Researcher: The target is a plasmid stabilization protein from Reichenbachiella, possibly one domain of it: MAYAVEITKAAEEDIRDAYLFYTEQNNGLGHAFEVRLQQAIDSIHTFPFKSQTRFEQTRIIYLKKFPYGVHFRIDKSNSTILIVAVFHTSRDSDLWTTR

The starting nanobody, numbered sequentially along its chain, is: QVQLVESGGGLVQAGGSLRLSCAASGRTLPDFAMGWFRQAPGKEREIVGAISRNGPSIYYADSVRGRVTISRDYAQNTVYLQMNSLKPEDTAVYYCAAYDYPSTFRFGYPGDYYYWGQGTQVTVSS

The two are predicted to dock like this:
């Protein structure tokens, strides 16, 4: 049974911020970022349990070519994968728990 | 060239359900990320939910999470918004919108959507 992938408002804002950051540097870089993000999310959708939990039921998958991680949780009872953050890898890990 | 037509709006009692439809013409659904927005009188247009172009990704606003479901029917070239447990606060004009950029994870910003329907009124009585 396939899991639905849902994205929180906070994660959508993270994505928008990253997209704007890259687009301001190069017209095509924002697009390239989104392609890699889609690939990471497709990997999560296909193999949701492959990654180990890092903390408090949260798992992380990293993008190729871009220094960002996709933070997600799996809700087995509702068959839902919830994307809770998309953070630059240099972000202070103490801030990850605010999501 | 691309037209979006909403249907399914109407008057419904609180606690009821309603299914909105958005039929696309001119291009097929795999070409688009699709979003549902709503605007209540005197308020800014806000995201209700969205579905990514070709992937499984779905976004729902916190105010409707757990009460709405977005789905698509590629054969009918149509996107649906099933709304359950409706509240008077859900009263608004609902708009279907589409974005044809290859990646679709910017769901909540109306300025990213190029194509808009004319809207369908949903009224939830108490």
């Amino acid at each position: 049974m396939a899991y639905a992938v849902e994205i929180t408002k906070a994660a959508e804002e993270d994505i928008r911020d990253a997209y704007l950051f890259y687009t301001e540097q190069n017209n095509g870089l924002g697009h390239a970022f989104e392609v890699r993000l889609q690939q990471a999310i497709d990997s999560i959708h296909t193999f949701p349990f492959k990654s180990q939990t890092r903390f408090e039921q949260t798992r992380i998958i990293y993008l190729k070519k871009f220094p960002y991680g996709v933070h997600f949780r799996i809700d087995k009872s509702n068959s839902t994968i919830l994307i809770v953050a998309v953070f630059h890898t240099s972000r202070d890990s103490d801030l990850w728990t605010t999501r | 060239q691309v037209q979006l037509v909403e249907s399914g709006g109407g008057l419904v009692q609180a606690g009821g359900s309603l299914r909105l439809s958005c039929a696309a013409s001119g291009r097929t659904l795999p070409d688009f990320a699709m979003g549902w927005f709503r605007q209540a009188p005197g308020k800014e247009r806000e995201i209700v939910g969205a579905i990514s172009r070709n992937g499984p990704s779905i976004y729902y606003a916190d105010s409707v999470r757990g009460r709405v479901t977005i789905s698509r029917d590629y054969a009918q070239n149509t996107v649906y918004l099933q709304m359950n447990s409706l509240k008077p606060e859900d009263t608004a004009v609902y708009y279907c919108a589409a974005y044809d950029y290859p990646s679709t994870f910017r769901f909540g910003y109306p300025g990213d959507y190029y194509y808009w329907g004319q809207g369908t009124q949903v009224t939830v009585s108490s």

Modeller: Every structure and binding effect here is computed, not measured.

Researcher: Is the nanobody's CDR3 pair S103A and F105R likely to harm binding?

Modeller: Yes, likely harmful, so the starting design stays. Neither design has a reliable pose, so contacts cannot explain the loss.

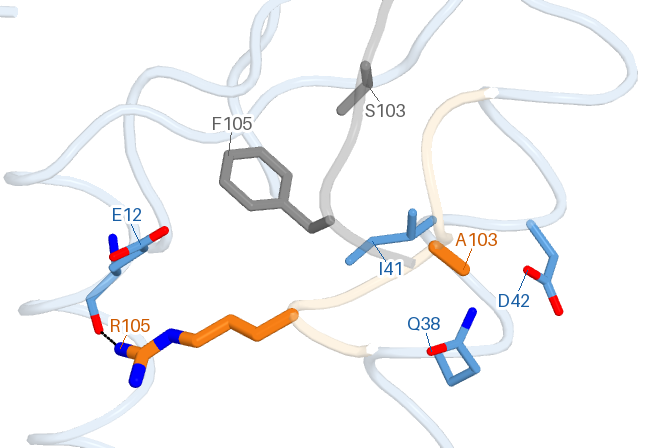
F105R and S103A with target E12, Q38, I41 and D42, the old binder laid onto the new pose (old side chains gray, new orange, target residues blue). Throughout, dashed lines are the polar contacts of just the one model drawn; the text follows the consensus of the predictions, so the two can differ.

Researcher: How does S57Y, in CDR2, bind compared with the starting design?

Modeller: About equally in the prediction, and it is not kept. The placement remains too uncertain to say what the added ring touches.

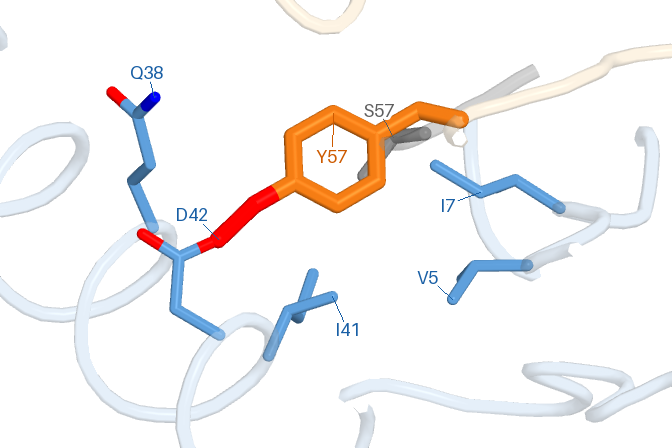
S57Y with target V5, I7, Q38, I41 and D42.

Researcher: Does F107L, in CDR3, retain, exceed or fall short of the starting design's binding?

Modeller: It is predicted to fall short. An aromatic ring gives way to a smaller, branched side chain, but there is no dependable pose to interpret.

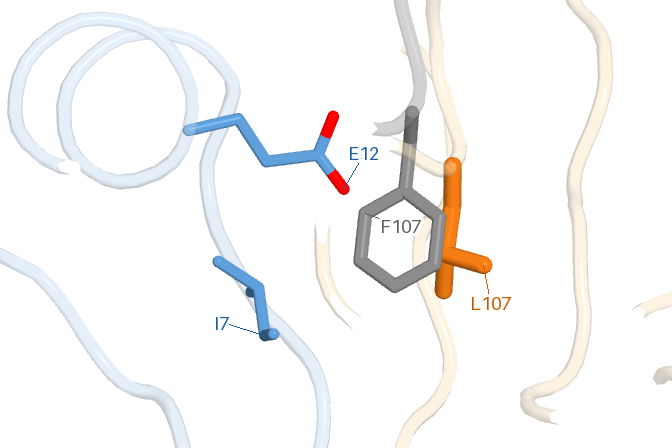
F107L with target I7 and E12.

Researcher: Any binding penalty from P56Y in CDR2 with R106T and G108R in CDR3?

Modeller: Yes, a predicted penalty. The pose is still unresolved, and no single substitution can be blamed.

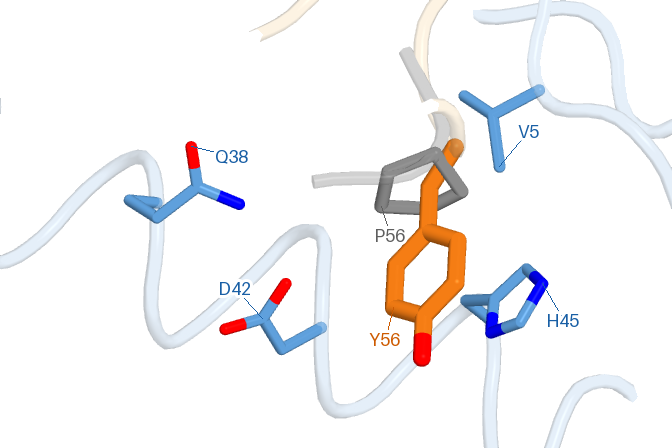
P56Y with target V5, Q38, D42 and H45.

Researcher: Are Y101L, S103Y and R106K, together in CDR3, likely to be harmful?

Modeller: Yes, likely harmful, again with no trustworthy contacts to explain why. The starting design stands.

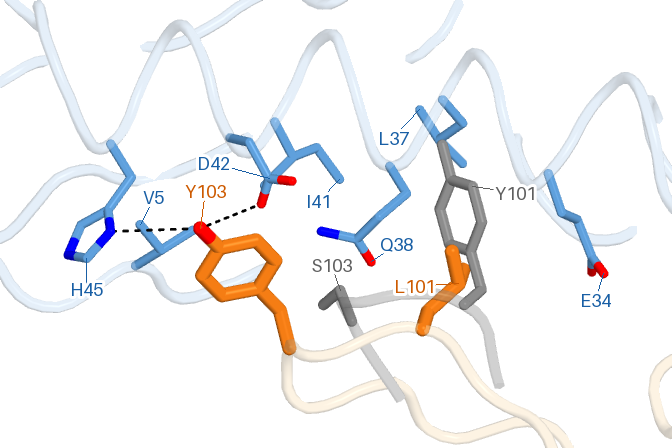
S103Y and Y101L with target V5, E34, L37, Q38, I41, D42 and H45, the old binder laid onto the new pose.

Researcher: How does the CDR3 mutant Y109R compare?

Modeller: It is predicted to bind more tightly and becomes the best design so far. A credible pose emerges, with R109 against the target's helical R16. Both are positive, so that contact hardly explains the gain.

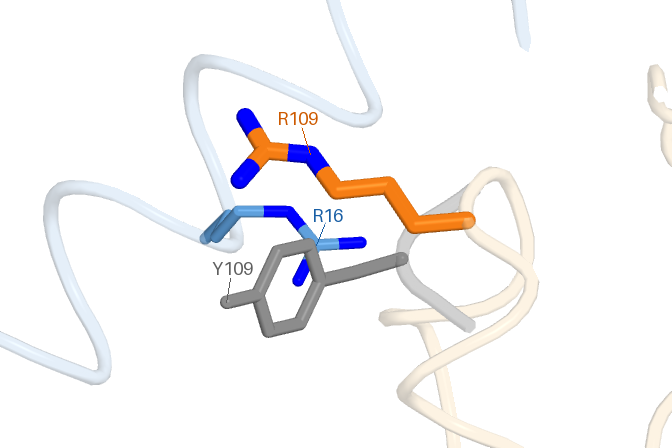
Y109R with target R16.

Researcher: Does adding R106L in CDR3 retain, exceed or fall short of that binding?

Modeller: It far exceeds it in the prediction and is carried forward. R106 lay against target R16 and Y19 and formed a salt bridge with E34. Leucine instead rests on the target's helix at E12, I15 and R16. The pose shifts: binder Y101 and S103 reach Y19 and the T104 backbone hydrogen-bonds to E34, while P56 leaves target V5 and H45. A nonpolar side chain plausibly suits I15 and removes a positive charge beside R16.

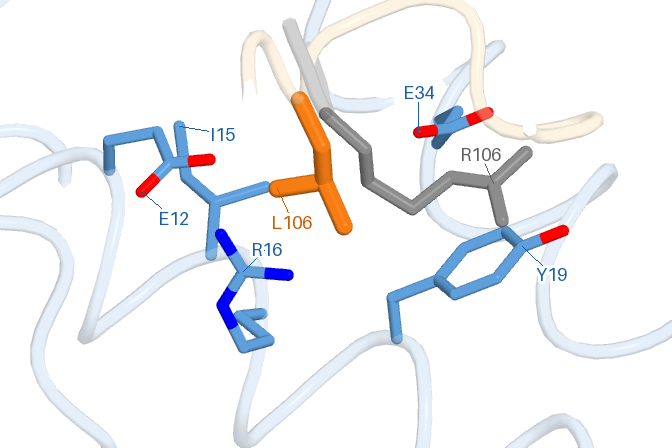
R106L with target E12, I15, R16, Y19 and E34.

Researcher: Any penalty from P56R in CDR2?

Modeller: Yes, a predicted penalty, so it is dropped. Proline only grazes target Q38, whereas arginine packs against it and forms a salt bridge with D42. However, binder T104 loses a hydrogen bond to E34, and L106 and F107 lose packing on E12, which may outweigh the new bridge.

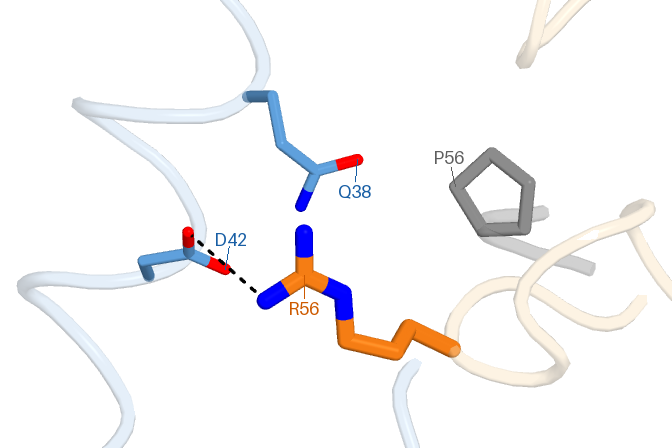
P56R with target Q38 and D42.

Researcher: Is S57Y likely to be harmful on this background?

Modeller: No, likely neutral, and it is not kept. Serine touches target I7, while tyrosine covers the hydrophobic patch of V5, I7 and I41. That gain may be offset in CDR3, which loses hydrogen bonds to target E34 and the contact between S103 and Y19.

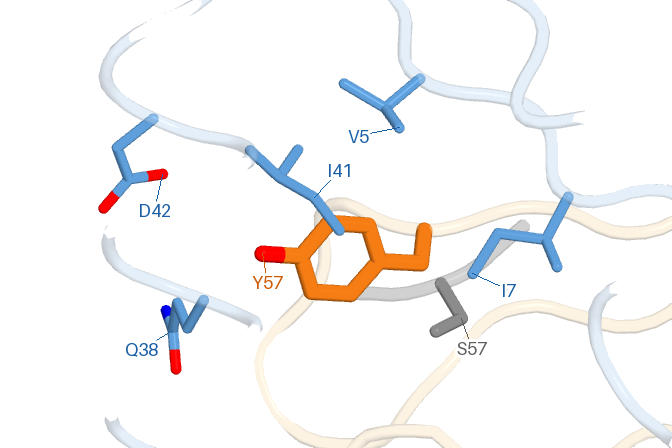
S57Y with target V5, I7, Q38, I41 and D42.

Researcher: How does S57Y bind when paired with Y114Q in CDR3?

Modeller: More tightly than the best design so far, by prediction, and both are kept. Y57 covers the same patch. Since S57Y alone is neutral, Y114Q appears to make the difference, but neither residue at 114 steadily touches the target, so the contacts do not show how.

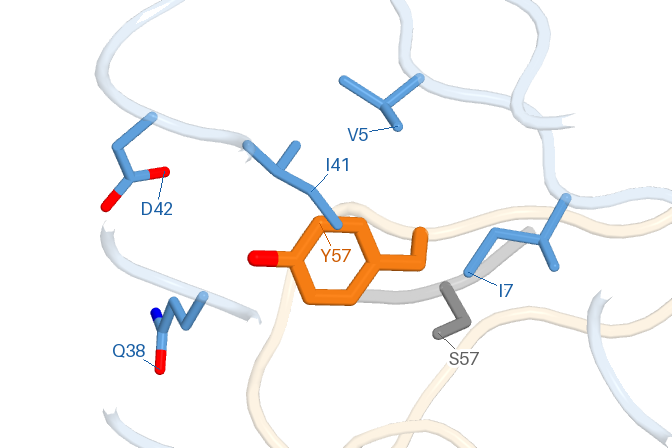
S57Y with target V5, I7, Q38, I41 and D42.

Researcher: Does I58T, in CDR2, retain, exceed or fall short of that binding?

Modeller: It is expected to retain it, and I58 stays. Either residue pairs its backbone with the target's strand at V5 and I7. Threonine adds a hydrogen bond to the V5 backbone without evident benefit, suggesting that the main chain matters most here.

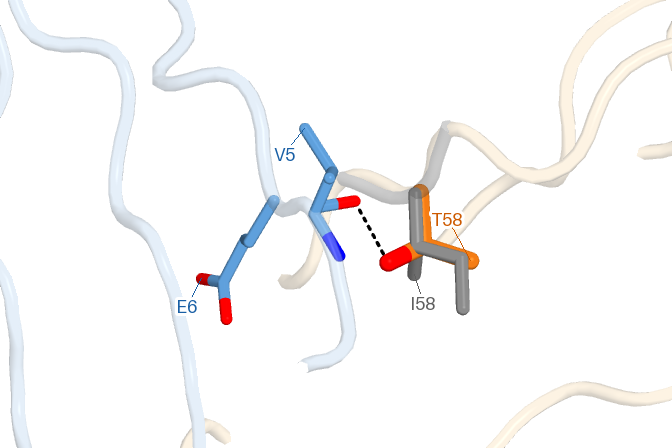
I58T with target V5 and E6.

Researcher: Any penalty from P102R in CDR3?

Modeller: Yes, a large predicted penalty. Proline just brushes target Y19 and E34, and arginine finds no steady partner. Binder F107 also loses its packing on I7 and E12. Proline restricts the backbone, so its role may be to hold the loop's shape.

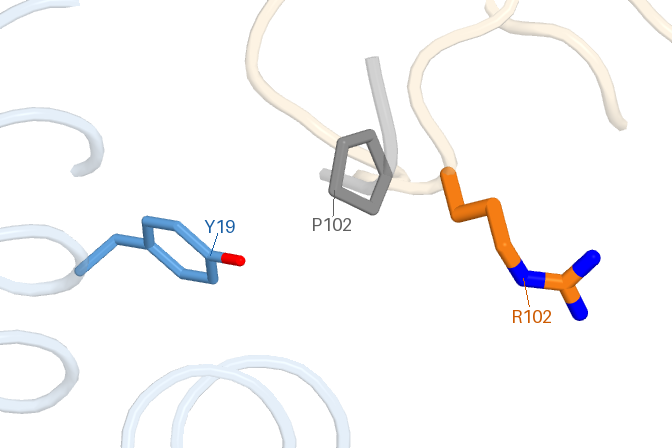
P102R with target Y19.

Researcher: Are Y57G, G108N and R109S together likely to be harmful?

Modeller: Yes, likely very harmful, and no reliable pose survives. Beforehand, Y57 covers the hydrophobic patch, the G108 backbone hydrogen-bonds to target K9 and E12, and R109 forms a salt bridge with E13. Glycine removes the ring and serine the charge, but the substitutions' effects cannot be separated.

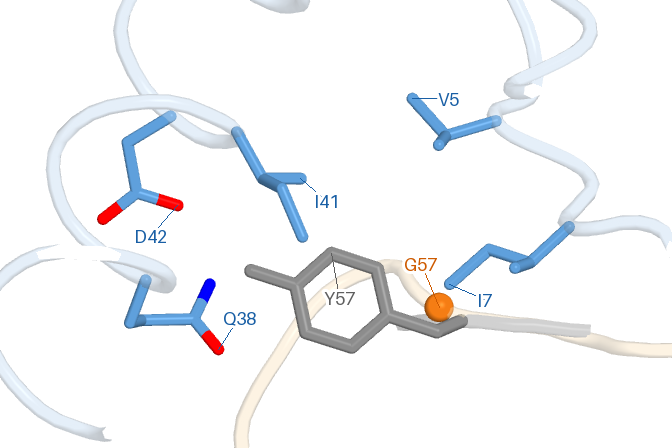
Y57G with target V5, I7, Q38, I41 and D42.

Researcher: How does the mutant with Y57F and Y101L compare with the best design so far?

Modeller: It is predicted to bind far more weakly. F57 extends tyrosine's contacts to target I15 and I83, while binder F105 loses I7, I15 and I41. L101 also lacks Y101's contact with target Y19. Perhaps the ring, without its hydroxyl, sinks in and displaces F105, though neither substitution is isolated.

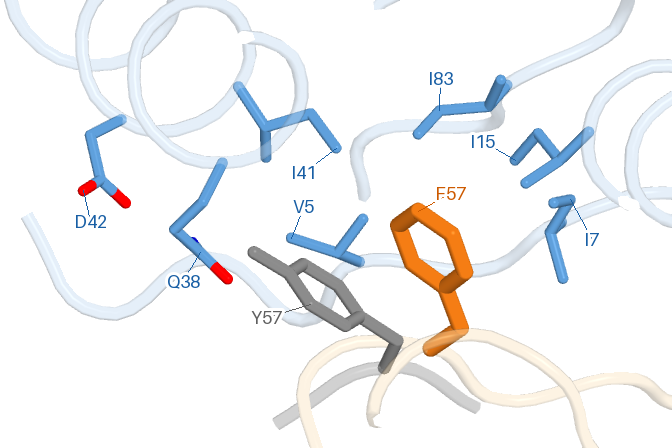
Y57F with target V5, I7, I15, Q38, I41, D42 and I83.

Researcher: Does F107L now retain, exceed or fall short of the binding of the best design so far?

Modeller: It falls short in the prediction, as it did earlier. Leucine keeps the packing and backbone hydrogen bond with target E12 but misses I7. The longer reach of phenylalanine may be what helps.

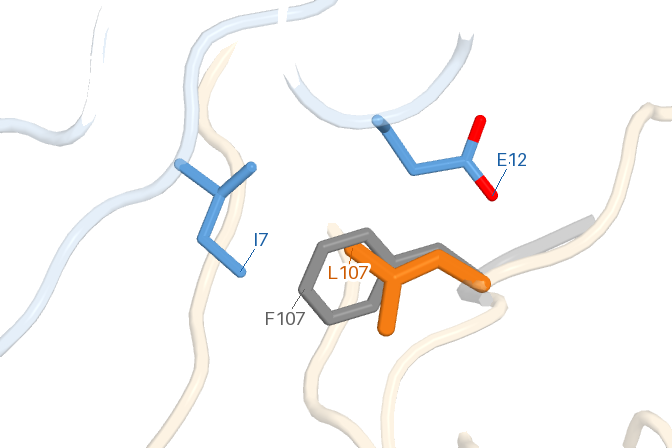
F107L with target I7 and E12.

Researcher: Any penalty from Y57D with S103D?

Modeller: Yes, a large predicted penalty, and the pose becomes unreliable. Y57 sits on nonpolar target residues, while S103 packs against Y19 and hydrogen-bonds to E34. The aspartates would put charge on a hydrophobic patch and beside an acidic residue, and either could be costly.

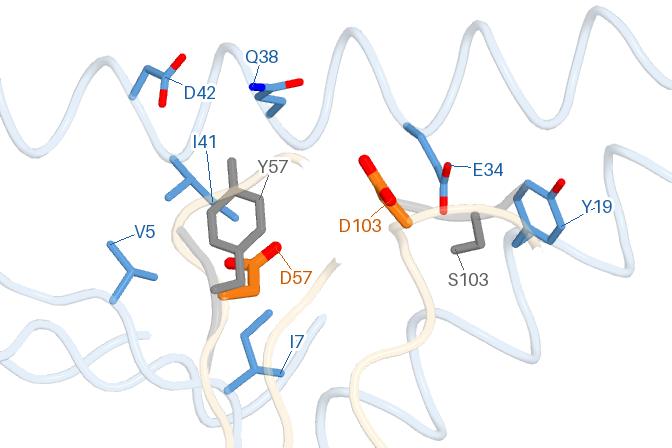
Y57D and S103D with target V5, I7, Y19, E34, Q38, I41 and D42, the mutant laid onto the earlier design's pose.

Researcher: Are P56R, Y101S and G108S together likely to be harmful?

Modeller: No, likely beneficial, and all three are carried forward. R56 trades proline's light touch on target V5 for packing on Q38 and a salt bridge with D42. S101 gives up the Y19 contact. S108 keeps glycine's backbone bonds to K9 and E12 and adds a side-chain hydrogen bond to E12, although F107 loses its packing there. The serine's bond may help, but the credit belongs to the set, especially as P56R alone was unfavorable earlier.

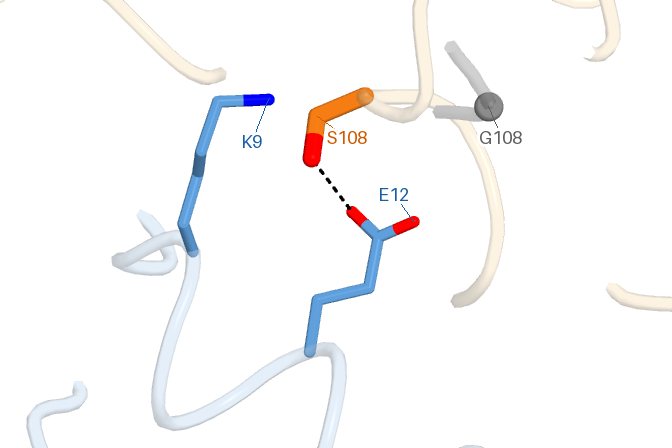
G108S with target K9 and E12, the old binder laid onto the new pose.

Researcher: How does R56N bind by comparison?

Modeller: Much the same in the prediction, so R56 stays. Asparagine gives up target Q38 and D42 and only skims V5, while binder L106 gains contact with Y19. The salt bridge therefore seems dispensable.

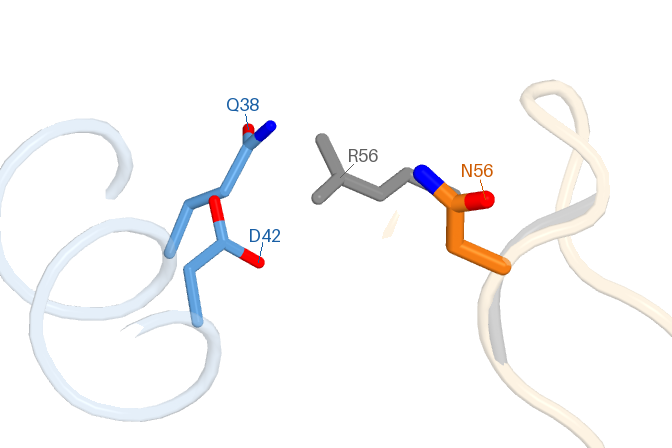
R56N with target Q38 and D42.

Researcher: Does S103N retain, exceed or fall short of the binding of the best design so far?

Modeller: It is predicted to retain it, and S103 stays. Asparagine still lies against target Y19 and replaces the hydrogen bond to E34 with packing. Either small, uncharged polar residue seems to fit.

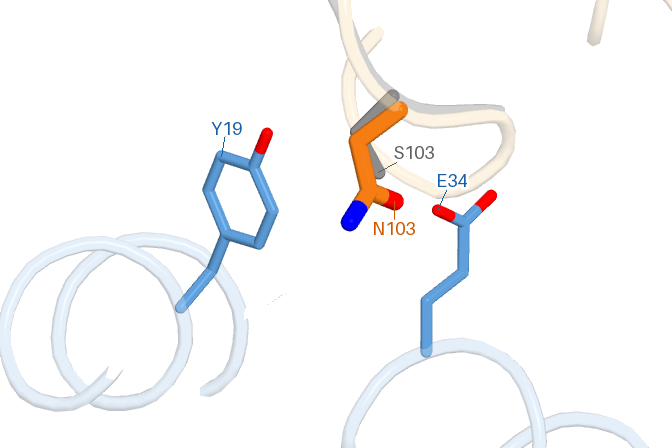
S103N with target Y19 and E34.

Researcher: Which design is best overall?

Modeller: The one carrying P56R, S57Y, Y101S, R106L, G108S, R109 from Y109R, and Y114Q. It has a confident modelled interface and is predicted to bind far better than the start: QVQLVESGGGLVQAGGSLRLSCAASGRTLPDFAMGWFRQAPGKEREIVGAISRNGRYIYYADSVRGRVTISRDYAQNTVYLQMNSLKPEDTAVYYCAAYDSPSTFLFSRPGDYQYWGQGTQVTVSS

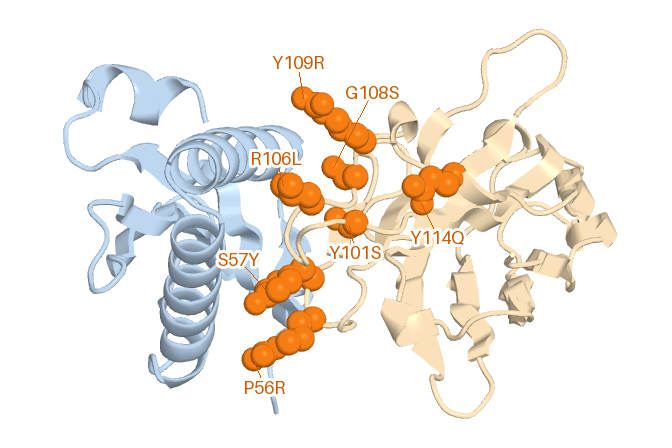
The final complex, target pale blue and binder pale orange, with side chains that differ from the start as orange spheres.

Researcher: What does this target want from a binder?

Modeller: The predictions favor hydrophobic cover between its strand and helices. Binder Y57 lies on target V5, I7 and I41, and F105 on I7, I15, E34, L37, Q38 and I41. The backbone at binder 58 pairs with the strand, while framework Y60 packs on target E6 and R65 forms salt bridges with E6 and D75.

Along the target's helix from K9 to Y19, they favor leucine at binder 106, phenylalanine at 107, a small residue at 108 bonding to K9 and E12, and arginine at 109 near E13. Position 103 suits an uncharged polar side chain, and proline at 102 is worth keeping.

They disfavor arginine at 102 or 106, leucine at 107, and the combinations that replace Y57 or put aspartate beside target E34. Extra contacts, even salt bridges, appear to offer little when CDR3 loses its own hold.